User: The target is DNA/RNA-binding protein Alba from the TACK group: MSEEKQKKPAKEEKTSKPTQTNENIVLIGKKPIMNYVVACLTFFNSGAQKVVIKARGRAISRAVDTVELLRRAFVKDLQLKGISIGTEEVTRGEGQKTNVSTIEITVAK

The starting nanobody is: QLQLVESGGGLVQAGGSMRLSCAASRNIIDLVLGWHRQAPGKQRELVAKIIGNFPKYADSVKGRFTISRDNTKNTVYLQMNSLKVEDTAVYYCAALNADTFTEYWGQGTQVTVSS

In silico complex, binder last:
Amino acid sequence: MSEEKQKKPAKEEKTSKPTQTNENIVLIGKKPIMNYVVACLTFFNSGAQKVVIKARGRAISRAVDTVELLRRAFVKDLQLKGISIGTEEVTRGEGQKTNVSTIEITVAK
Amino acid sequence: QLQLVESGGGLVQAGGSMRLSCAASRNIIDLVLGWHRQAPGKQRELVAKIIGNFPKYADSVKGRFTISRDNTKNTVYLQMNSLKVEDTAVYYCAALNADTFTEYWGQGTQVTVSS
């Protein structure tokens, strides 16, 4: 039983096709907003009922842009199920802790 | 900064088919792309748009028109089948940069469907 507590479960299956992972989450980063809209559409097309769009810091406005483009242009009956805002403590180099604002936007078809 | 040039328009008989092309001067992979049309005396209307591989069509053209893209050629297509006289219009290629909310439009190409 000793051989390997270190395997590579660190496979981010973020790239897996059936994206019915436990929450259907889209993390907003620095990619074009189109990519995040496509990710939402892919979840819905695969049968998801809800998608959660998450962002922090500078990406928060991009999360709103993503939801609004998705709603106005592609899913006219998109329902806004909720918005949660909060704070996340992150560690930077040197072990410094910093607070960043967060948002989670839950949408459904 | 983005130039769009439509081609492929012309005269076609009702029931016929035609394919429009729109050449972009730059990479289109990150753009929302679309086709609009304007008949004389009418407002410009959406015909089709596509984001990634997800198209959306106006009700008047569903089942008859197909939008597609070839990112390696920076080109957007509109395949128009079962054409009707009411499809007569100038067709415009459009692109949206969703990060800047910038819209780009071509000069248009005339499609005339004769009975």

Advisor: All structures and binding effects here are computed estimates that still need experimental testing.

User: Numbering sequentially along each chain, binder L31 grazes target M34, and binder A98 rests on target I33. Does L31V+A98N compromise recognition?

Advisor: Yes, predicted recognition is severely compromised, with no reliable pose. Polar asparagine may suit hydrophobic target I33 poorly, but either replacement could be responsible.

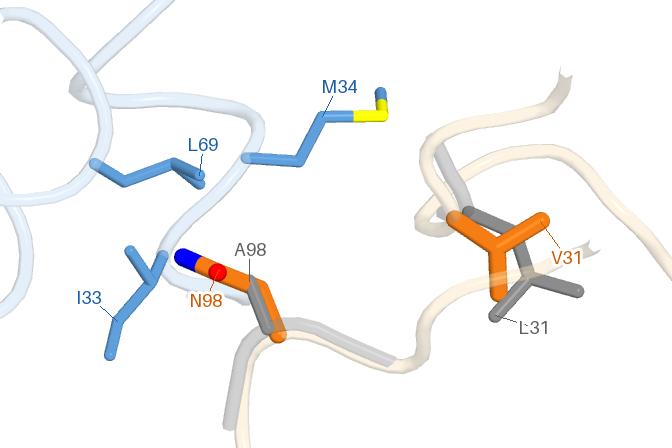
L31V+A98N is overlaid on the starting pose near target I33, M34 and L69, with old side chains gray, new ones orange and target residues blue. Dashes in these pictures mark polar contacts in a single prediction; the text follows the consensus of the predictions, so the two can differ.

User: Binder K49 hydrogen-bonds to the target's A73 backbone and lies against A73 and F74. Binder I50 and L96 skim target F74 and L69, respectively. Does K49Y+I50K+L96V make a better binder?

Advisor: No, a far worse one is predicted, without a dependable placement. Losing lysine's hydrogen bond is one possible cause.

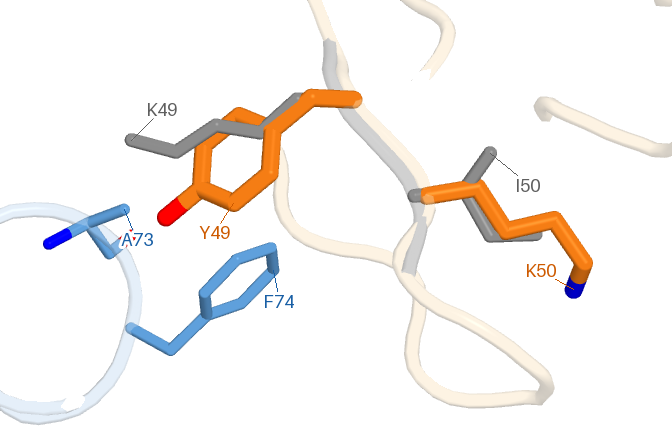
K49Y+I50K is overlaid on the starting pose near target A73 and F74.

User: Binder V32 and K56 both lean on target F74, while binder L31 brushes target M34. Does L31M+V32Y+K56M strengthen binding?

Advisor: No, predicted binding gets much weaker. No clear pose emerges, so crowding by the bulky tyrosine is only a guess.

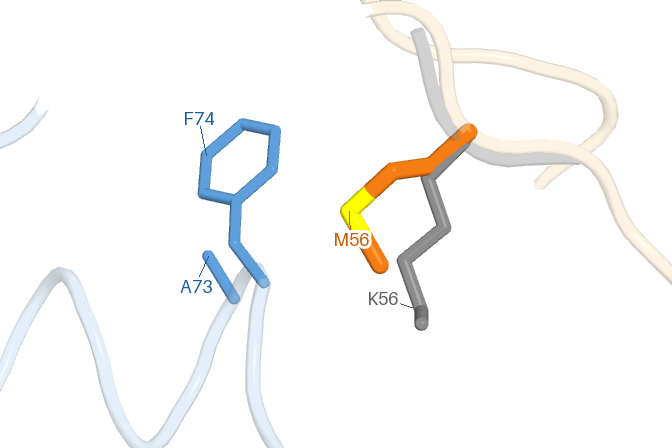
K56M is overlaid on the starting pose beside target A73 and F74.

User: Binder F54 covers target V38, L41, T42 and N45. Binder D99 contacts target P32 and I33, hydrogen-bonds to the I33 backbone and forms a salt bridge with R62. Does F54V+D99W leave binding intact?

Advisor: Yes, predicted binding is essentially untouched, and the start remains the current lead. The pose changes, however. Binder V54 reaches only target V38, while binder W99 meets target D65, L69 and R72, with a backbone hydrogen bond to R72. These contacts may offset those lost.

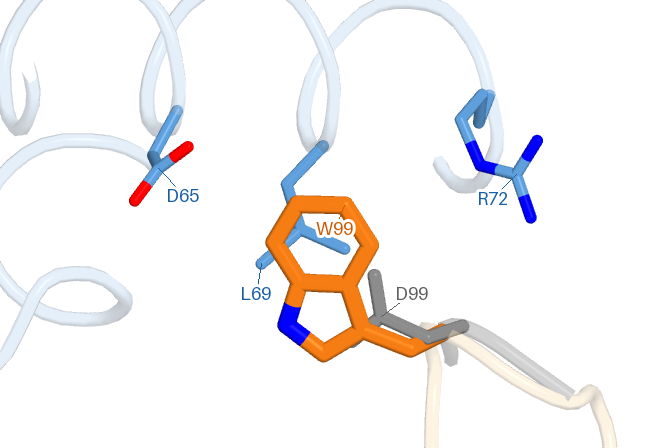
D99W appears near target D65, L69 and R72, with the old binder overlaid on the new pose.

User: Binder I51 nestles against target M34, V37, V38 and F74, and binder F54 lies along the target helix from V38 to N45. Does I51Y+F54M compromise recognition?

Advisor: Yes, predicted recognition suffers greatly, and the candidate has no convincing placement. Tyrosine may be too large for that hydrophobic patch, though losing the phenylalanine ring could also matter.

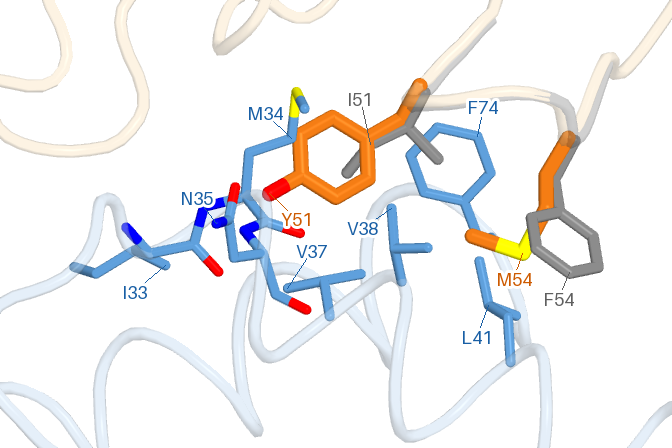
I51Y+F54M is overlaid on the starting pose among target I33, M34, N35, V37, V38, L41 and F74.

User: Binder V32 rests on target F74. Does V32L make a better binder?

Advisor: No, it's predicted to be about the same and isn't kept. The longer leucine also reaches target M34, but binder K49 loses contact with target F74, perhaps an even trade.

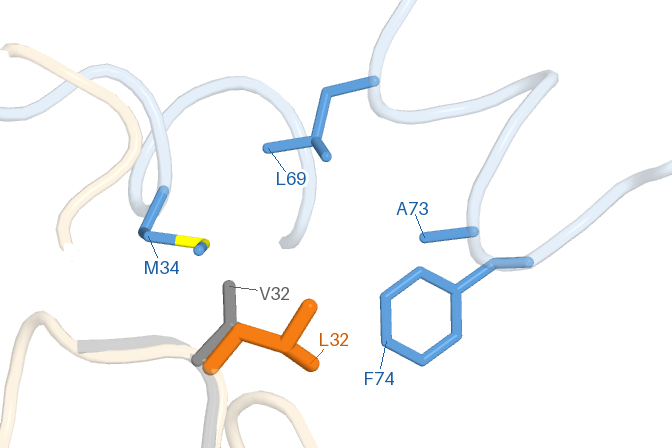
V32L is shown with target M34, L69, A73 and F74.

User: Binder L96 only just reaches target L69. Does L96Y strengthen binding?

Advisor: No, predicted binding stays about the same, so the current lead stands. Tyrosine skims target L69 and R72, probably too lightly to matter.

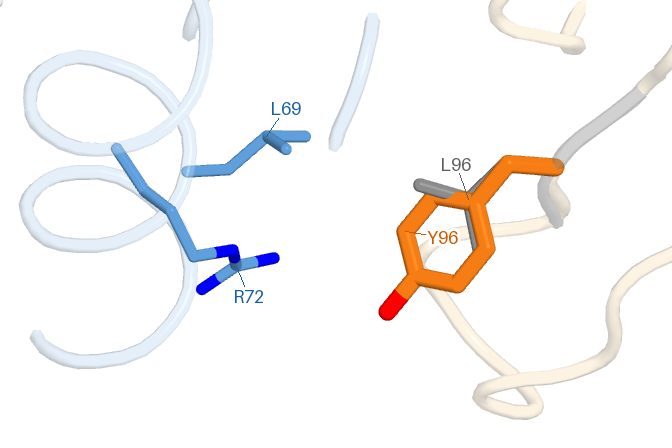
L96Y is shown with target L69 and R72.

User: Binder V32 contacts target F74, while binder L96 and F101 graze target L69 and D65, respectively. Does V32L+L96F+F101R leave binding intact?

Advisor: Yes, and predicted binding improves, making this the current lead. Binder L32 meets target M34 and F74, binder F96 brushes target M34, and binder K49 loses target F74. Binder R101 has no consistent partner. V32L alone is neutral, suggesting the other replacements contribute, but the contacts don't explain how.

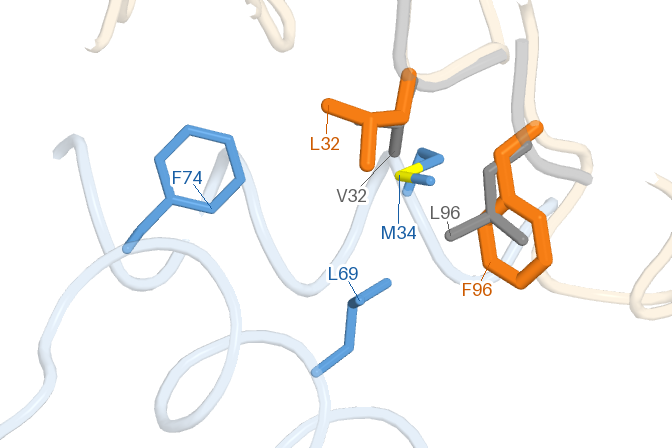
V32L+L96F is shown with target M34, L69 and F74.

User: Binder D30 sits against target P32, and binder F96 brushes target M34. Does D30N+F96Y compromise recognition?

Advisor: No, predicted recognition improves, and this becomes the current lead. Binder N30 stays on target P32, while binder Y96 lightly touches target M34 and L69. Removing a charge or adding a hydroxyl may help, but such similar contacts leave the cause open.

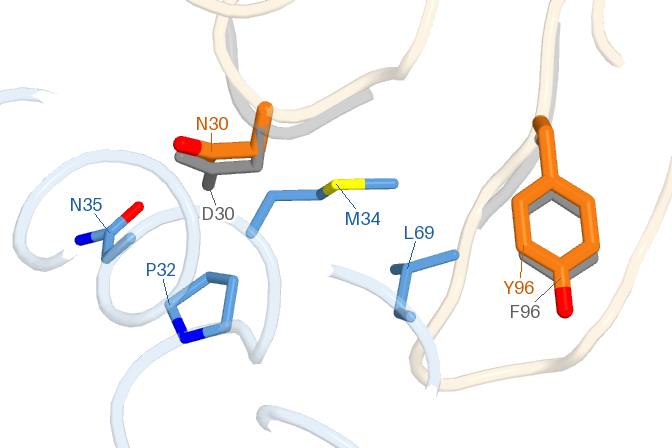
D30N+F96Y is shown with target P32, M34, N35 and L69.

User: Binder K49 bonds to the target's A73 backbone, binder Y96 skims target M34 and L69, and binder D99 engages target P32, I33 and R62. Does K49R+Y96F+D99N make a better binder?

Advisor: No, a much worse one is predicted, with no trustworthy pose. Neutral asparagine cannot keep the salt bridge to target R62, which may contribute alongside the other replacements.

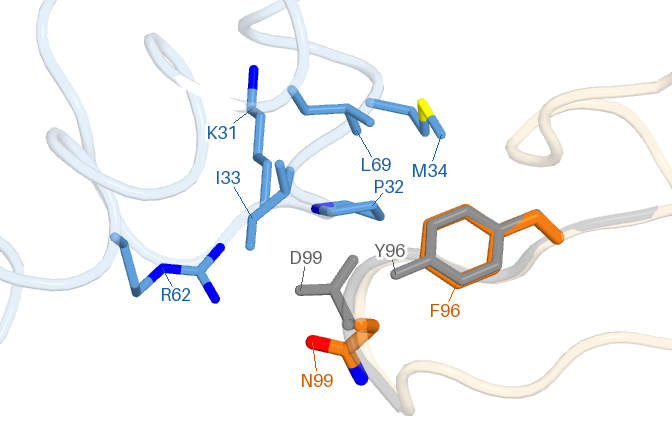
Y96F+D99N is overlaid on the current lead's pose near target K31, P32, I33, M34, R62 and L69.

User: Binder L32 lies against target M34 and F74, and binder K49 hydrogen-bonds to target A73. Does L32F+K49S strengthen binding?

Advisor: No, modelled binding gets far weaker. Binder F32 shifts to target A73, which binder S49 hardly reaches, and binder I51 loses target V38. Serine seems too short for the hydrogen bond, and the ring may disturb nearby packing.

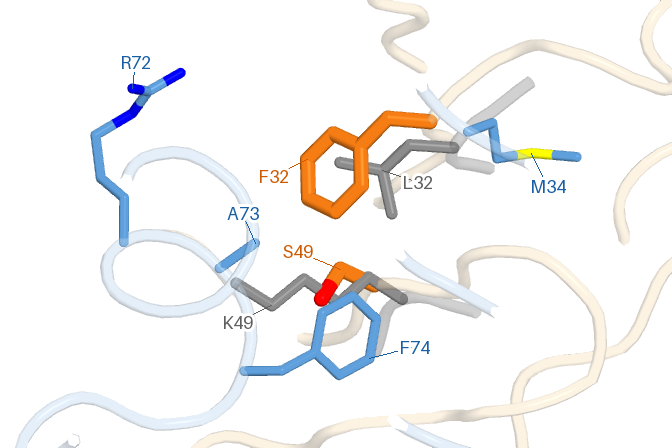
L32F+K49S is shown with target M34, R72, A73 and F74.

User: Binder K49 holds the target's A73 backbone, while binder I51 contacts target M34, V38 and F74. Does K49E+I51M leave binding intact?

Advisor: No, it sharply impairs predicted binding and leaves the pose uncertain. Glutamate cannot donate a hydrogen bond to a backbone carbonyl as lysine can, a plausible cause, though methionine may also fit poorly.

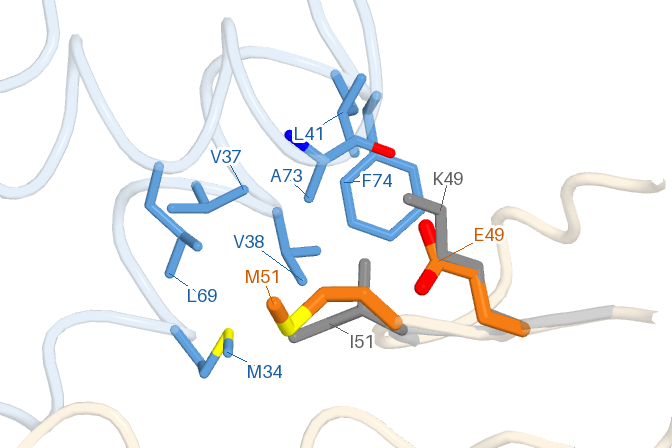
K49E+I51M is overlaid on the current lead's pose among target M34, V37, V38, L41, L69, A73 and F74.

User: With binder L32 on target M34 and F74, and binder K49 on target A73, does L32F+K49A compromise recognition?

Advisor: Yes, predicted recognition is compromised. Binder F32 meets target M34, V37 and L69, while binder A49 makes no lasting contact. Binder K56 picks up a hydrogen bond to the target's A73 backbone, which may explain why the loss is milder than with L32F+K49S.

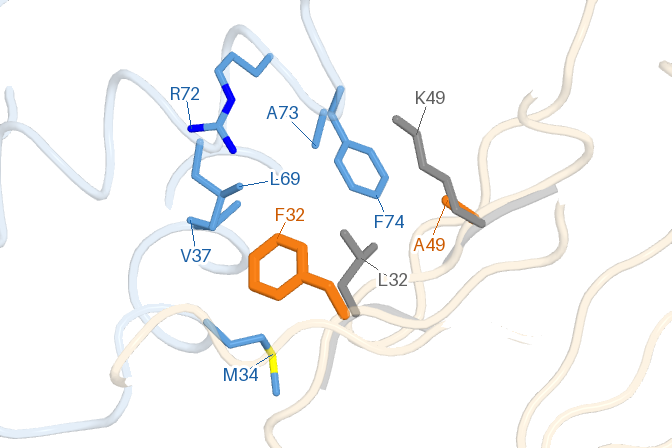
L32F+K49A is shown with target M34, V37, L69, R72, A73 and F74.

User: Binder G52 grazes target V38, and binder D99 engages target P32, I33 and R62. Does G52W+D99V make a better binder?

Advisor: No, it's expected to be far worse, and no pose is well supported. Valine forfeits the salt bridge, while tryptophan may not fit where glycine sits.

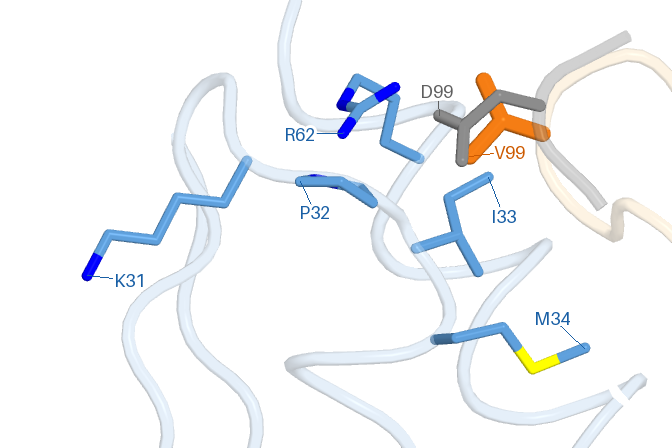
D99V is overlaid on the current lead's pose near target K31, P32, I33, M34 and R62.

User: In the current lead, binder R101 now forms a salt bridge with target D65. Does R101F strengthen binding?

Advisor: No, predicted binding gets weaker. Phenylalanine still touches target D65 but cannot pair with its charge, suggesting that arginine's positive charge is useful here.

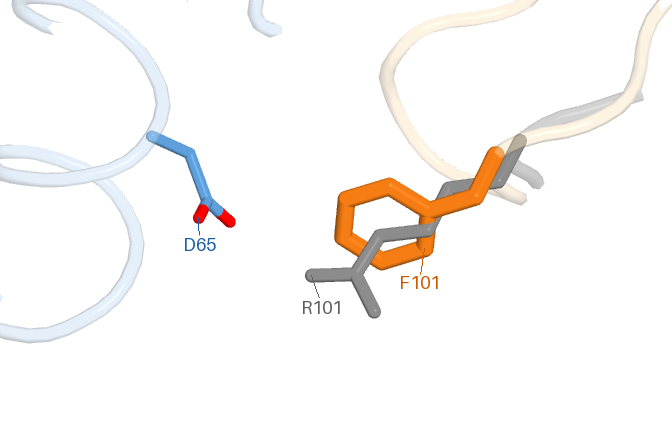
R101F is shown with target D65.

User: Binder G52 lightly touches target V38, as binder Y96 does target M34 and L69. Does G52L+Y96W leave binding intact?

Advisor: No, computed binding is badly impaired, with no settled placement. Both replacements add bulk, so crowding is plausible, as is a need for glycine's flexibility in CDR2.

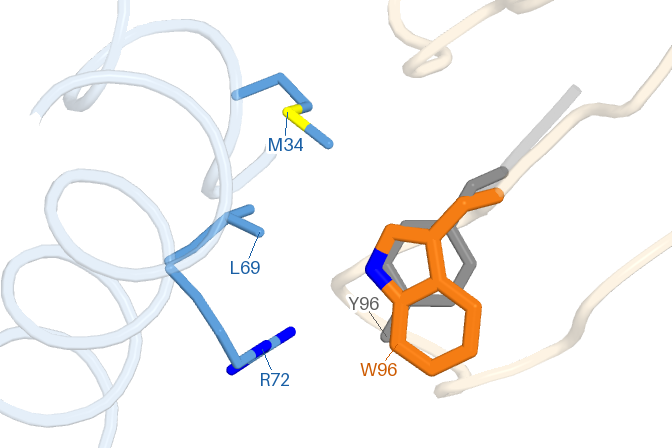
Y96W is overlaid on the current lead's pose near target M34, L69 and R72.

User: Binder I51 presses against target M34, V38 and F74. Does I51A compromise recognition?

Advisor: No, predicted recognition improves greatly, and this becomes the current lead. Binder A51 keeps target M34 and F74, while binder F54 regains the contact with target V38 that it has in the starting design. The smaller side chain may let CDR2 settle more comfortably against the helix.

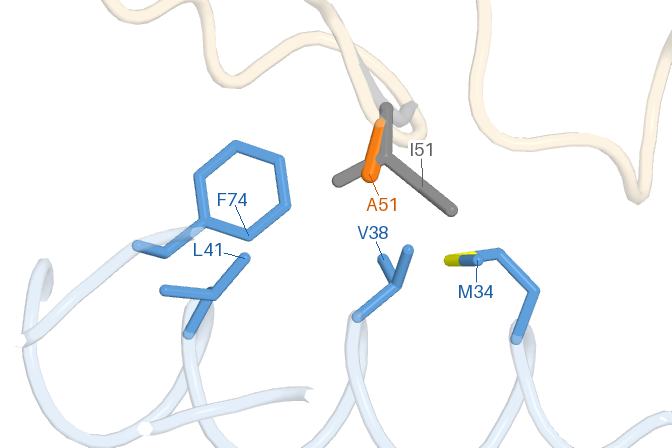
I51A is shown with target M34, V38, L41 and F74.

User: Which candidate is best overall?

Advisor: The one carrying D30N+V32L+I51A+L96Y+F101R, predicted to bind far better than the start, with a confidently modelled interface: QLQLVESGGGLVQAGGSMRLSCAASRNIINLLLGWHRQAPGKQRELVAKIAGNFPKYADSVKGRFTISRDNTKNTVYLQMNSLKVEDTAVYYCAAYNADTRTEYWGQGTQVTVSS

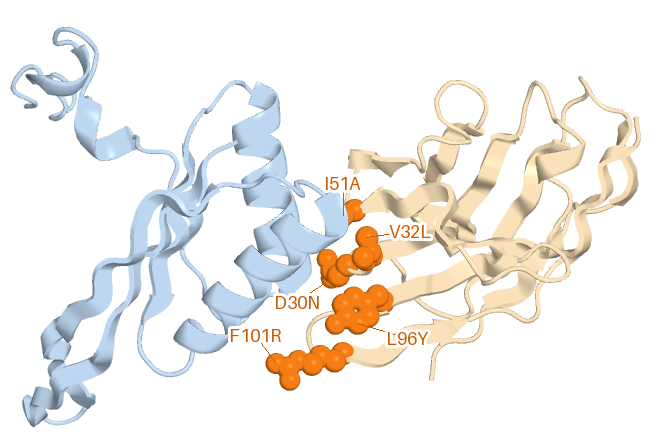
The whole final complex shows the target in pale blue and the binder in pale orange, with side chains that differ from the start as orange spheres.

User: What does this target want from a binder?

Advisor: The predictions favor modest hydrophobic side chains against target M34 and F74: leucine at binder position 32 and, most clearly, alanine at 51. Binder F54 lays its ring along the target helix from V38 to N45, while binder N30, Y96 and A98 meet target P32, L69 and I33, respectively.

Around that patch, they favor complementary polar groups. Binder K49 and K56 hydrogen-bond to the target backbone at A73 and F74. Acidic binder D99 pairs with target R62 and bonds to the I33 backbone, and basic binder R101 pairs with target D65.

The predictions argue against phenylalanine at binder position 101. They also disfavor replacing binder K49, adding bulk at 51 or 52, and placing aromatics at 32, though that evidence comes only from combined replacements. Candidates lacking binder D99 fare poorly too, except F54V+D99W, which adopts a different pose.